# A Nanobody Against a Bacterial Pleckstrin Homology Domain

A tyrosine on a helix, near a tryptophan on a neighboring strand, marks the binding site on this Pleckstrin homology domain-containing protein from Ruthenibacterium lactatiformans. The binder was a 126-residue nanobody that reached the site with all three CDR loops. The structures and outcomes below were computed rather than measured, and real binding may differ.

Target sequence: MPYTEITGVEWRDVFDKGSRTWGTGTGKISSGTFTNDEFGAYRLYLHNRVRCAVVVRHGADETTVFNGETEEKTKEVYEELASRAKT

Starting nanobody: QVQLQESGGGLVMTGGSLRLSCAVSGRTSILATVAWFRQAPGKEREFVSGMNWFRGNTYSADSVKDRFTISRDKTKNTVYLQMNSLKPEDTAVYYCAASNSVSFERRYEESFYSYWGQGTQVTVSS

Predicted complex (target, then binder):
Amino acid sequence: MPYTEITGVEWRDVFDKGSRTWGTGTGKISSGTFTNDEFGAYRLYLHNRVRCAVVVRHGADETTVFNGETEEKTKEVYEELASRAKT
Amino acid sequence: QVQLQESGGGLVMTGGSLRLSCAVSGRTSILATVAWFRQAPGKEREFVSGMNWFRGNTYSADSVKDRFTISRDKTKNTVYLQMNSLKPEDTAVYYCAASNSVSFERRYEESFYSYWGQGTQVTVSS
Repeated sequence: MPYTEITGVEWRDVFDKGSRTWGTGTGKISSGTFTNDEFGAYRLYLHNRVRCAVVVRHGADETTVFNGETEEKTKEVYEELASRAKT
Repeated sequence: QVQLQESGGGLVMTGGSLRLSCAVSGRTSILATVAWFRQAPGKEREFVSGMNWFRGNTYSADSVKDRFTISRDKTKNTVYLQMNSLKPEDTAVYYCAASNSVSFERRYEESFYSYWGQGTQVTVSS
């Protein structure tokens, strides 16, 4: 991710991941390609116990959604990505 | 969850200056973009100046970019608009707005901003 141009960054207090179409998951982690009503197909990496997430728009119309191990770690990355987004 | 309160408006002569303040309270840790909009009588609300809260870079409408400067004080959770060389055309209600998002394409759009103050009147007389 760090090498693509970031055009948008959004904080979500709660995120609906939808259904996995490709990839792997455990009881603790959801990862891979998912589909939901908002984005259609998108890339996901979530720690299942953390409800918040960061939505990143990048590349040519690509969406990635992720969070960290805690809300605080998720906020740290959110701030960094928001500061690096295209101006 | 986020509350915005503008202050500093008033009556000023053409050529004068004013500094508007916007106090931000509530869940301020996720704010990413702040901006000022204005609405003159009988007109639609329009973008004036905005800022990426984390990075500090700014952007302004062409009509004001040489005269108005947005800034912030992260310690006080306050956004400012310094308005210089004021003209009668700048008469409007000025609104502070904020978003928990950053977007290159949507940052000028009223709908991009989720949180709004109630506005402060600025009147520039001849």

Residues are numbered sequentially along each chain, without an antibody numbering scheme. Each round mutated the baseline, the best nanobody up to that point.

## The helix face and its neighboring strand

In round 1, predicted engagement of the target by the F54L+S101M variant waned sharply. The binder's Phe54, in CDR2, had lain across target Tyr78, Glu79, Ala82 and Ser83, while Ser101 in CDR3 touched target Glu10. The variant had no reliable pose. Leucine may have covered the helix less well than a flat ring, or methionine may have crowded the strand.

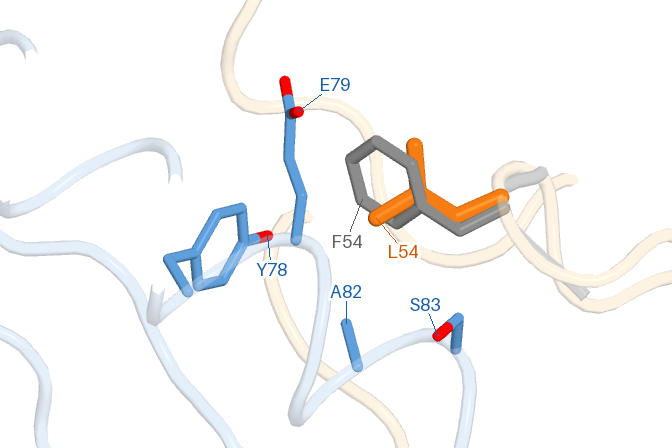
F54L beside target Tyr78, Glu79, Ala82 and Ser83, with the old side chain gray, the new one orange and target residues blue. Each close-up shows one of several predicted models, with close polar atoms joined by dashes; the text follows the consensus of the predictions, so the two can differ.

The N57T+V102N change of round 2 seemed to hurt predicted binding badly. Asn57 in CDR2 had rested on target Thr87. Val102 in CDR3 had paired its backbone with target Val9 and packed against Ala82. No dependable complex emerged. A polar amide probably suited this nonpolar spot poorly, although N57T could have shared the blame.

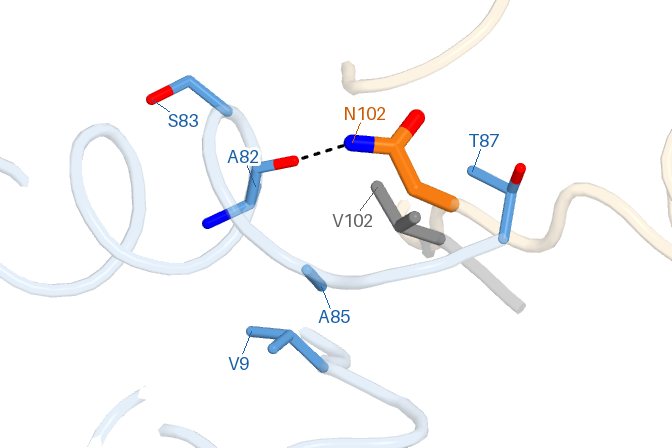
V102N near target Val9, Ala82 and Ala85.

With I30N swapped in for round 3, the nanobody ended up a far weaker predicted binder. Ile30 in CDR1 had packed on target Trp11, with a backbone hydrogen bond to Tyr78. This mutation alone left the pose uncertain. Asparagine keeps the same backbone groups, so the likely loss was hydrophobic packing against the tryptophan.

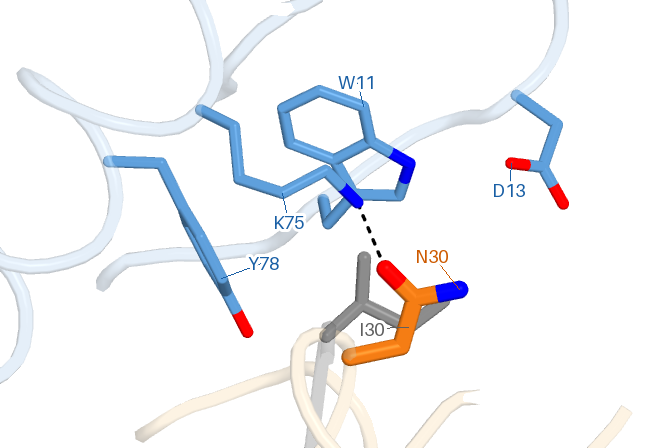
I30N near target Trp11 and Tyr78.

Round 4 tested I30N+A32G, which greatly harmed modelled binding. Ala32 in CDR1 had only grazed target Tyr78. The complex again could not be placed reliably, so the flexibility of glycine did not rescue Asn30.

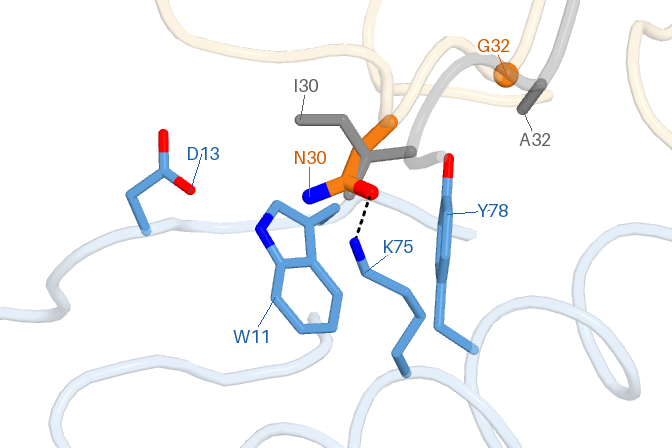
I30N+A32G near target Trp11, Lys75 and Tyr78.

For mutant S101A, in round 5, predicted target binding was enhanced. Alanine touched target Glu10 as serine had, and the binder's Val102 gained packing on target Val9. Removing the hydroxyl may have let CDR3 settle against the strand with less cost in displaced water. S101A entered the baseline.

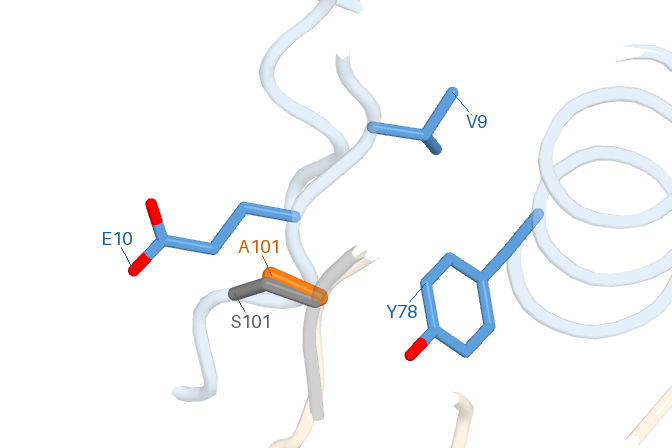
S101A beside target Val9 and Glu10.

## The strand edge and the target's tail

In round 6, predicted engagement by the F104Y variant persisted essentially unchanged. Like phenylalanine, tyrosine at this CDR3 position paired its backbone with target Thr7 and packed on Lys86 and Thr87. The added hydroxyl found no evident partner, and the baseline kept Phe104.

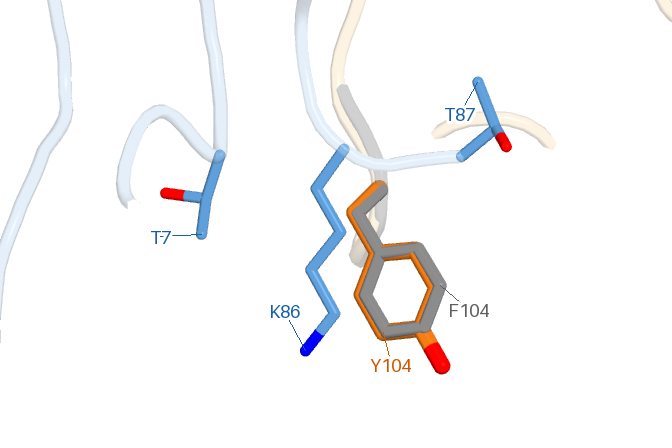
F104Y among target Thr7, Lys86 and Thr87.

The I30G+V102T change of round 7 appeared to do severe damage to computed binding. Ile30 had been packing on target Trp11 and Tyr78, and Val102 on target Val9 and Ala82. The variant lacked a trustworthy pose. Glycine removed one hydrophobic side chain and threonine made the other partly polar, and either could have been responsible.

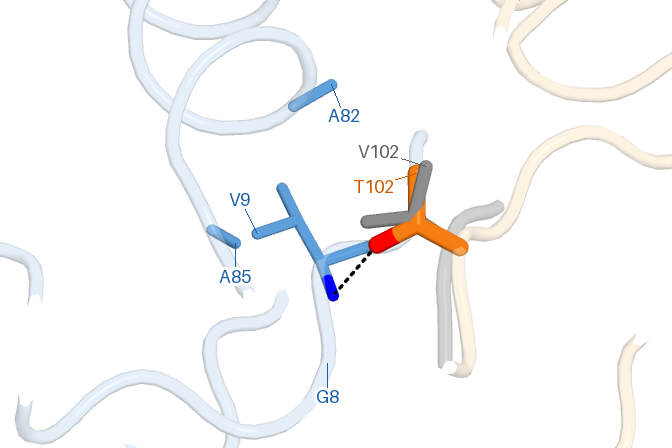
V102T near target Val9, Ala82 and Ala85.

Introducing A32P+F104V in round 8 gave a much weaker predicted binder. Pro32 packed on target Tyr78 and Ala82, but Val104 kept only Thr87, losing Lys86 and the backbone pairing with Thr7. The binder's Ser29, Phe54 and Val102 also lost their respective contacts with target Lys75, Tyr78 and Val9. New packing at one position thus came with a loosening across all three loops.

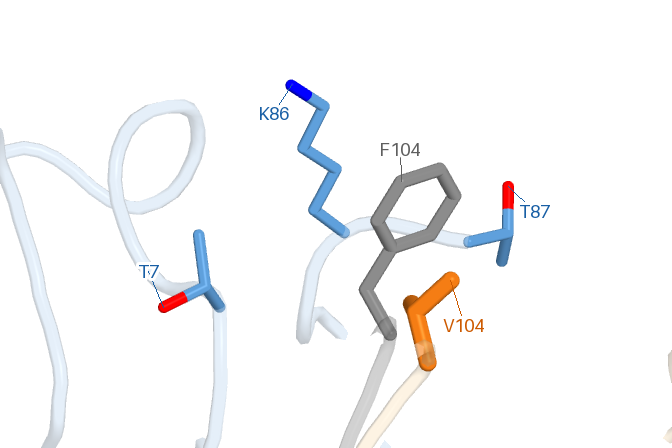
F104V near target Thr7, Lys86 and Thr87.

## CDR1 and the helix

Round 9 brought S29D+F112L, which helped predicted binding. In CDR1, the hydrogen bond from Ser29 to target Lys75 became a salt bridge from Asp29. Residue 112 in CDR3 had no persistent target contact before or after, and the packing of Val102 shifted from target Val9 to Ala85. Charge pairing was the likelier cause, though an indirect effect of Leu112 could not be excluded. Both mutations were carried forward.

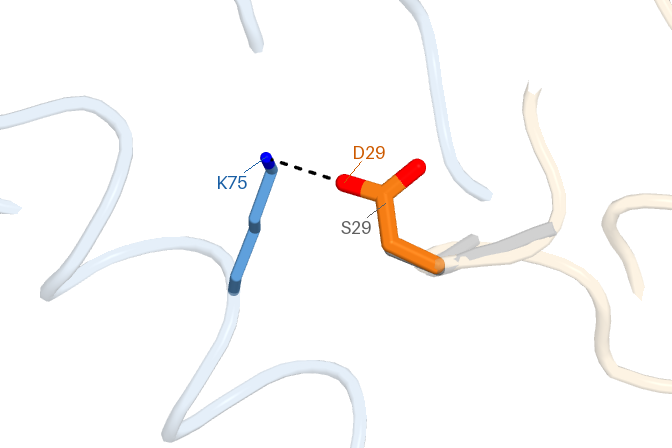
S29D beside target Lys75.

For mutant I30T+V102L, in round 10, modelled target binding was diminished. Thr30 retained target Trp11 and Tyr78 but lost the packing that Ile30 had by then made on Lys75. Leu102 kept its backbone pairing with target Val9 and its contact with Ala82, but lost Ala85. Both positions seemed sensitive to side-chain shape, although their effects were not separated.

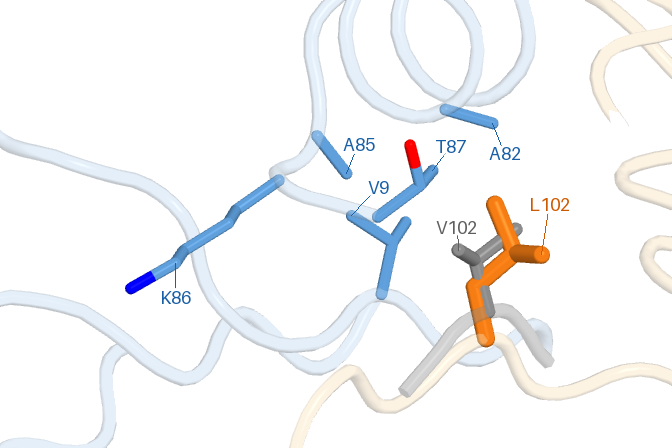
V102L near target Val9, Ala82 and Ala85.

In round 11, computed engagement by the A32I variant fell steeply. Alanine had only brushed target Tyr78, yet isoleucine left no credible pose. The position probably had little room for a branched side chain, or helped set the shape of CDR1. A residue with little contact was not necessarily free to vary.

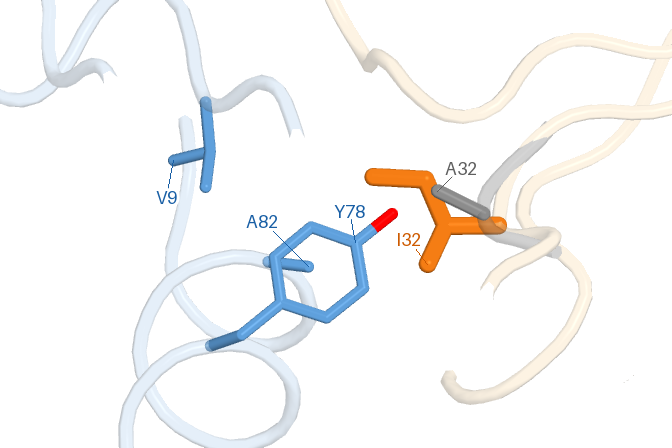
A32I near target Val9, Tyr78 and Ala82.

## The rim of the site

The N57Y+R107Y change of round 12 seemed to do little to predicted binding. Tyr57 exchanged a hydrogen bond to target Thr87 for one to the Arg84 backbone, and packed on Arg84 and Ala85. In CDR3, Tyr107 gave up the arginine's faint contact with Thr87. The binder's Phe104 and Glu105 gained packing on target Thr7, while Val102 lost Ala85 and Phe104 lost Thr87. Gains and losses apparently balanced, and neither mutation was kept.

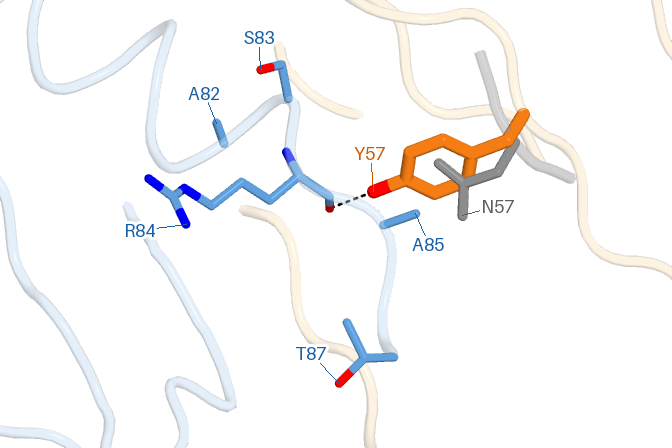
N57Y near target Arg84, Ala85 and Thr87.

With R55H+R107L swapped in for round 13, the nanobody became a far weaker binder in the model. His55 in CDR2 packed on target Ser83 as arginine had, and Leu107 made no lasting contact. The binder's Asn57 lost its hydrogen bond to target Thr87. These small differences did not explain so large a decline.

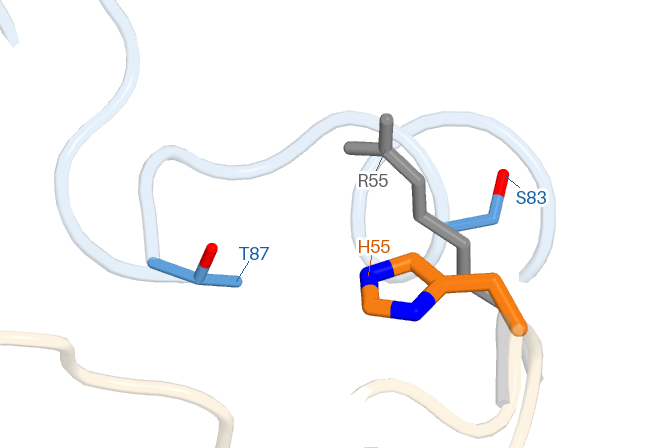
R55H beside target Ser83 and Thr87.

Round 14 examined S103Y+F104Y, which hurt predicted binding. Ser103 in CDR3 had skimmed target Thr7 and Gly8, whereas Tyr103 packed on Gly8 and hydrogen-bonded to Glu10. Tyr104 still paired with target Thr7, but traded packing on Lys86 and Thr87 for packing on Thr7 and a backbone hydrogen bond to Thr87. Since F104Y alone had been neutral on an earlier baseline, suspicion fell on the bulk at 103.

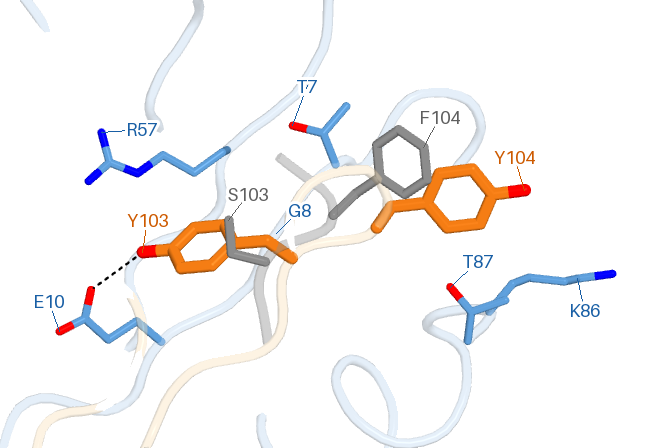
S103Y+F104Y near target Thr7, Gly8, Glu10, Lys86 and Thr87.

For mutant V102A+S103Y, in round 15, expected target binding was reduced. Ala102 preserved the backbone pairing with target Val9 but no longer reached Ala82 or Ala85. Tyr103 packed on target Gly8, Glu10 and Arg57, again hydrogen-bonding to Glu10. The binder's Asn100 gained a hydrogen bond to the target's Trp11 backbone, while Ile30 lost packing on Tyr78. The added peripheral contacts apparently could not replace the nonpolar packing at the center.

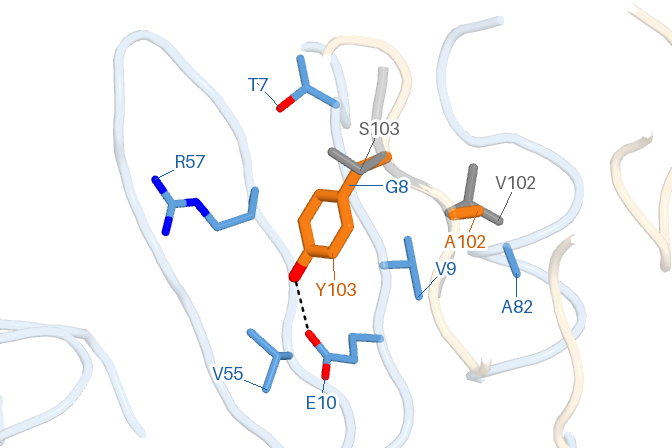
V102A+S103Y near target Gly8, Val9, Glu10, Arg57 and Ala82.

## The charged patch and the helix end

In round 16, predicted engagement by the R27K+S103P variant dropped sharply. Arg27 in CDR1 had formed salt bridges with target Asp13 and Glu71, despite lying near the like-charged Lys75. No reliable pose remained. Lysine may have spanned the acids less well than arginine's broad guanidinium group, or proline may have distorted the backbone between the strand-pairing residues 102 and 104.

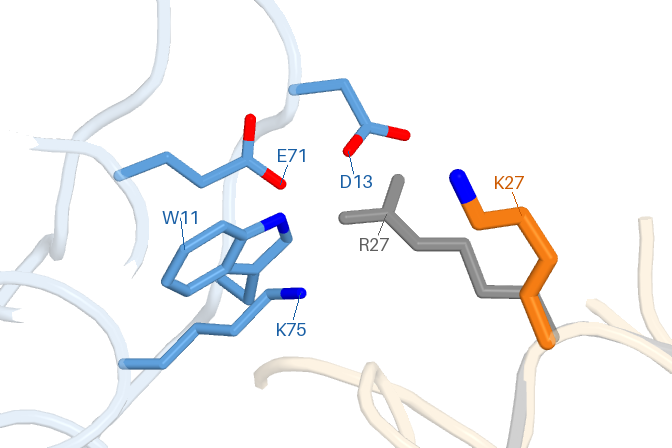
R27K, laid onto the baseline pose, near target Asp13, Glu71 and Lys75.

The D29E+R55N change of round 17 seemed to help predicted binding. The longer Glu29 kept the salt bridge to target Lys75 and also packed against it. Asn55 still touched target Ser83 and added a hydrogen bond to its backbone, a suitable partner for an amide near a helix end. The binder's Arg27 no longer sat close to Lys75, though Asn57 lost its bond to target Thr87 and Val102 its packing on Ala82. Either mutation could have supplied the gain, and both were kept.

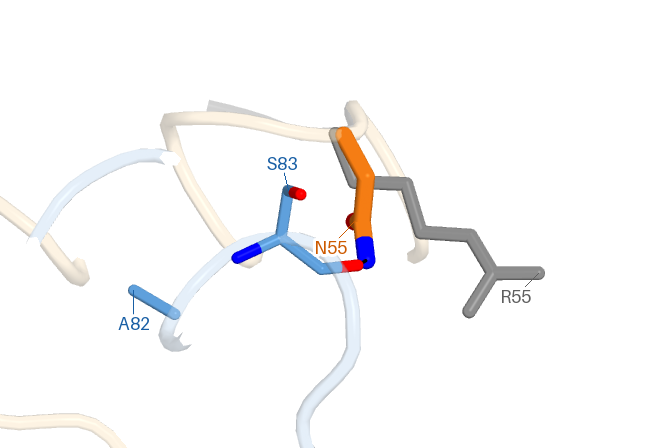
R55N beside target Ala82 and Ser83.

## What the target favors

The round 17 design was the best overall. It carried S29E, R55N, S101A and F112L, had a confidently modelled interface, and was predicted to bind far better than the starting nanobody.

Final nanobody: QVQLQESGGGLVMTGGSLRLSCAVSGRTEILATVAWFRQAPGKEREFVSGMNWFNGNTYSADSVKDRFTISRDKTKNTVYLQMNSLKPEDTAVYYCAASNAVSFERRYEESLYSYWGQGTQVTVSS

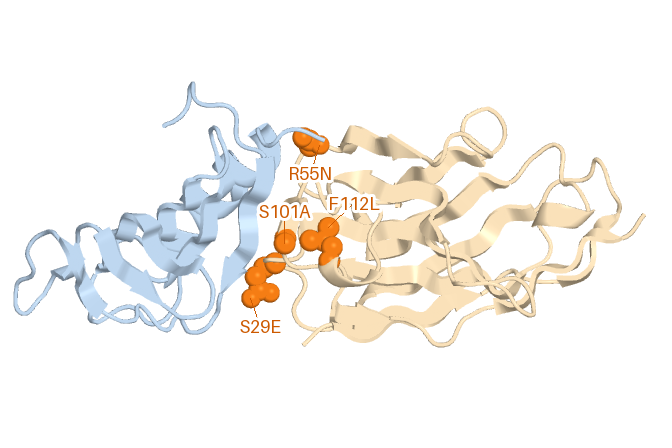
The final complex, with the target pale blue, the binder pale orange and side chains differing from the start as orange spheres.

The predictions favored a nonpolar center held in place by backbone pairing. Binder residues 100, 102 and 104 paired with the target strand at Trp11, Val9 and Thr7. Isoleucine at 30 suited target Trp11 and Tyr78, and alanine was preferred to serine at 101. The best design also retained Phe54 across the helix, Val102 against target Ala85, and an aromatic ring at 104 against Lys86 and Thr87, where tyrosine served about equally well.

Around that center, the predictions favored Arg27 facing target Asp13 and Glu71, an acid at 29 facing Lys75, and Asn55 at the Ser83 backbone, though these preferences rested on paired mutations. They argued most directly against asparagine at 30 and isoleucine at 32. With less certainty, they discouraged any replacement of Val102, tyrosine or proline at 103, and the loss of the ring at 54 or 104.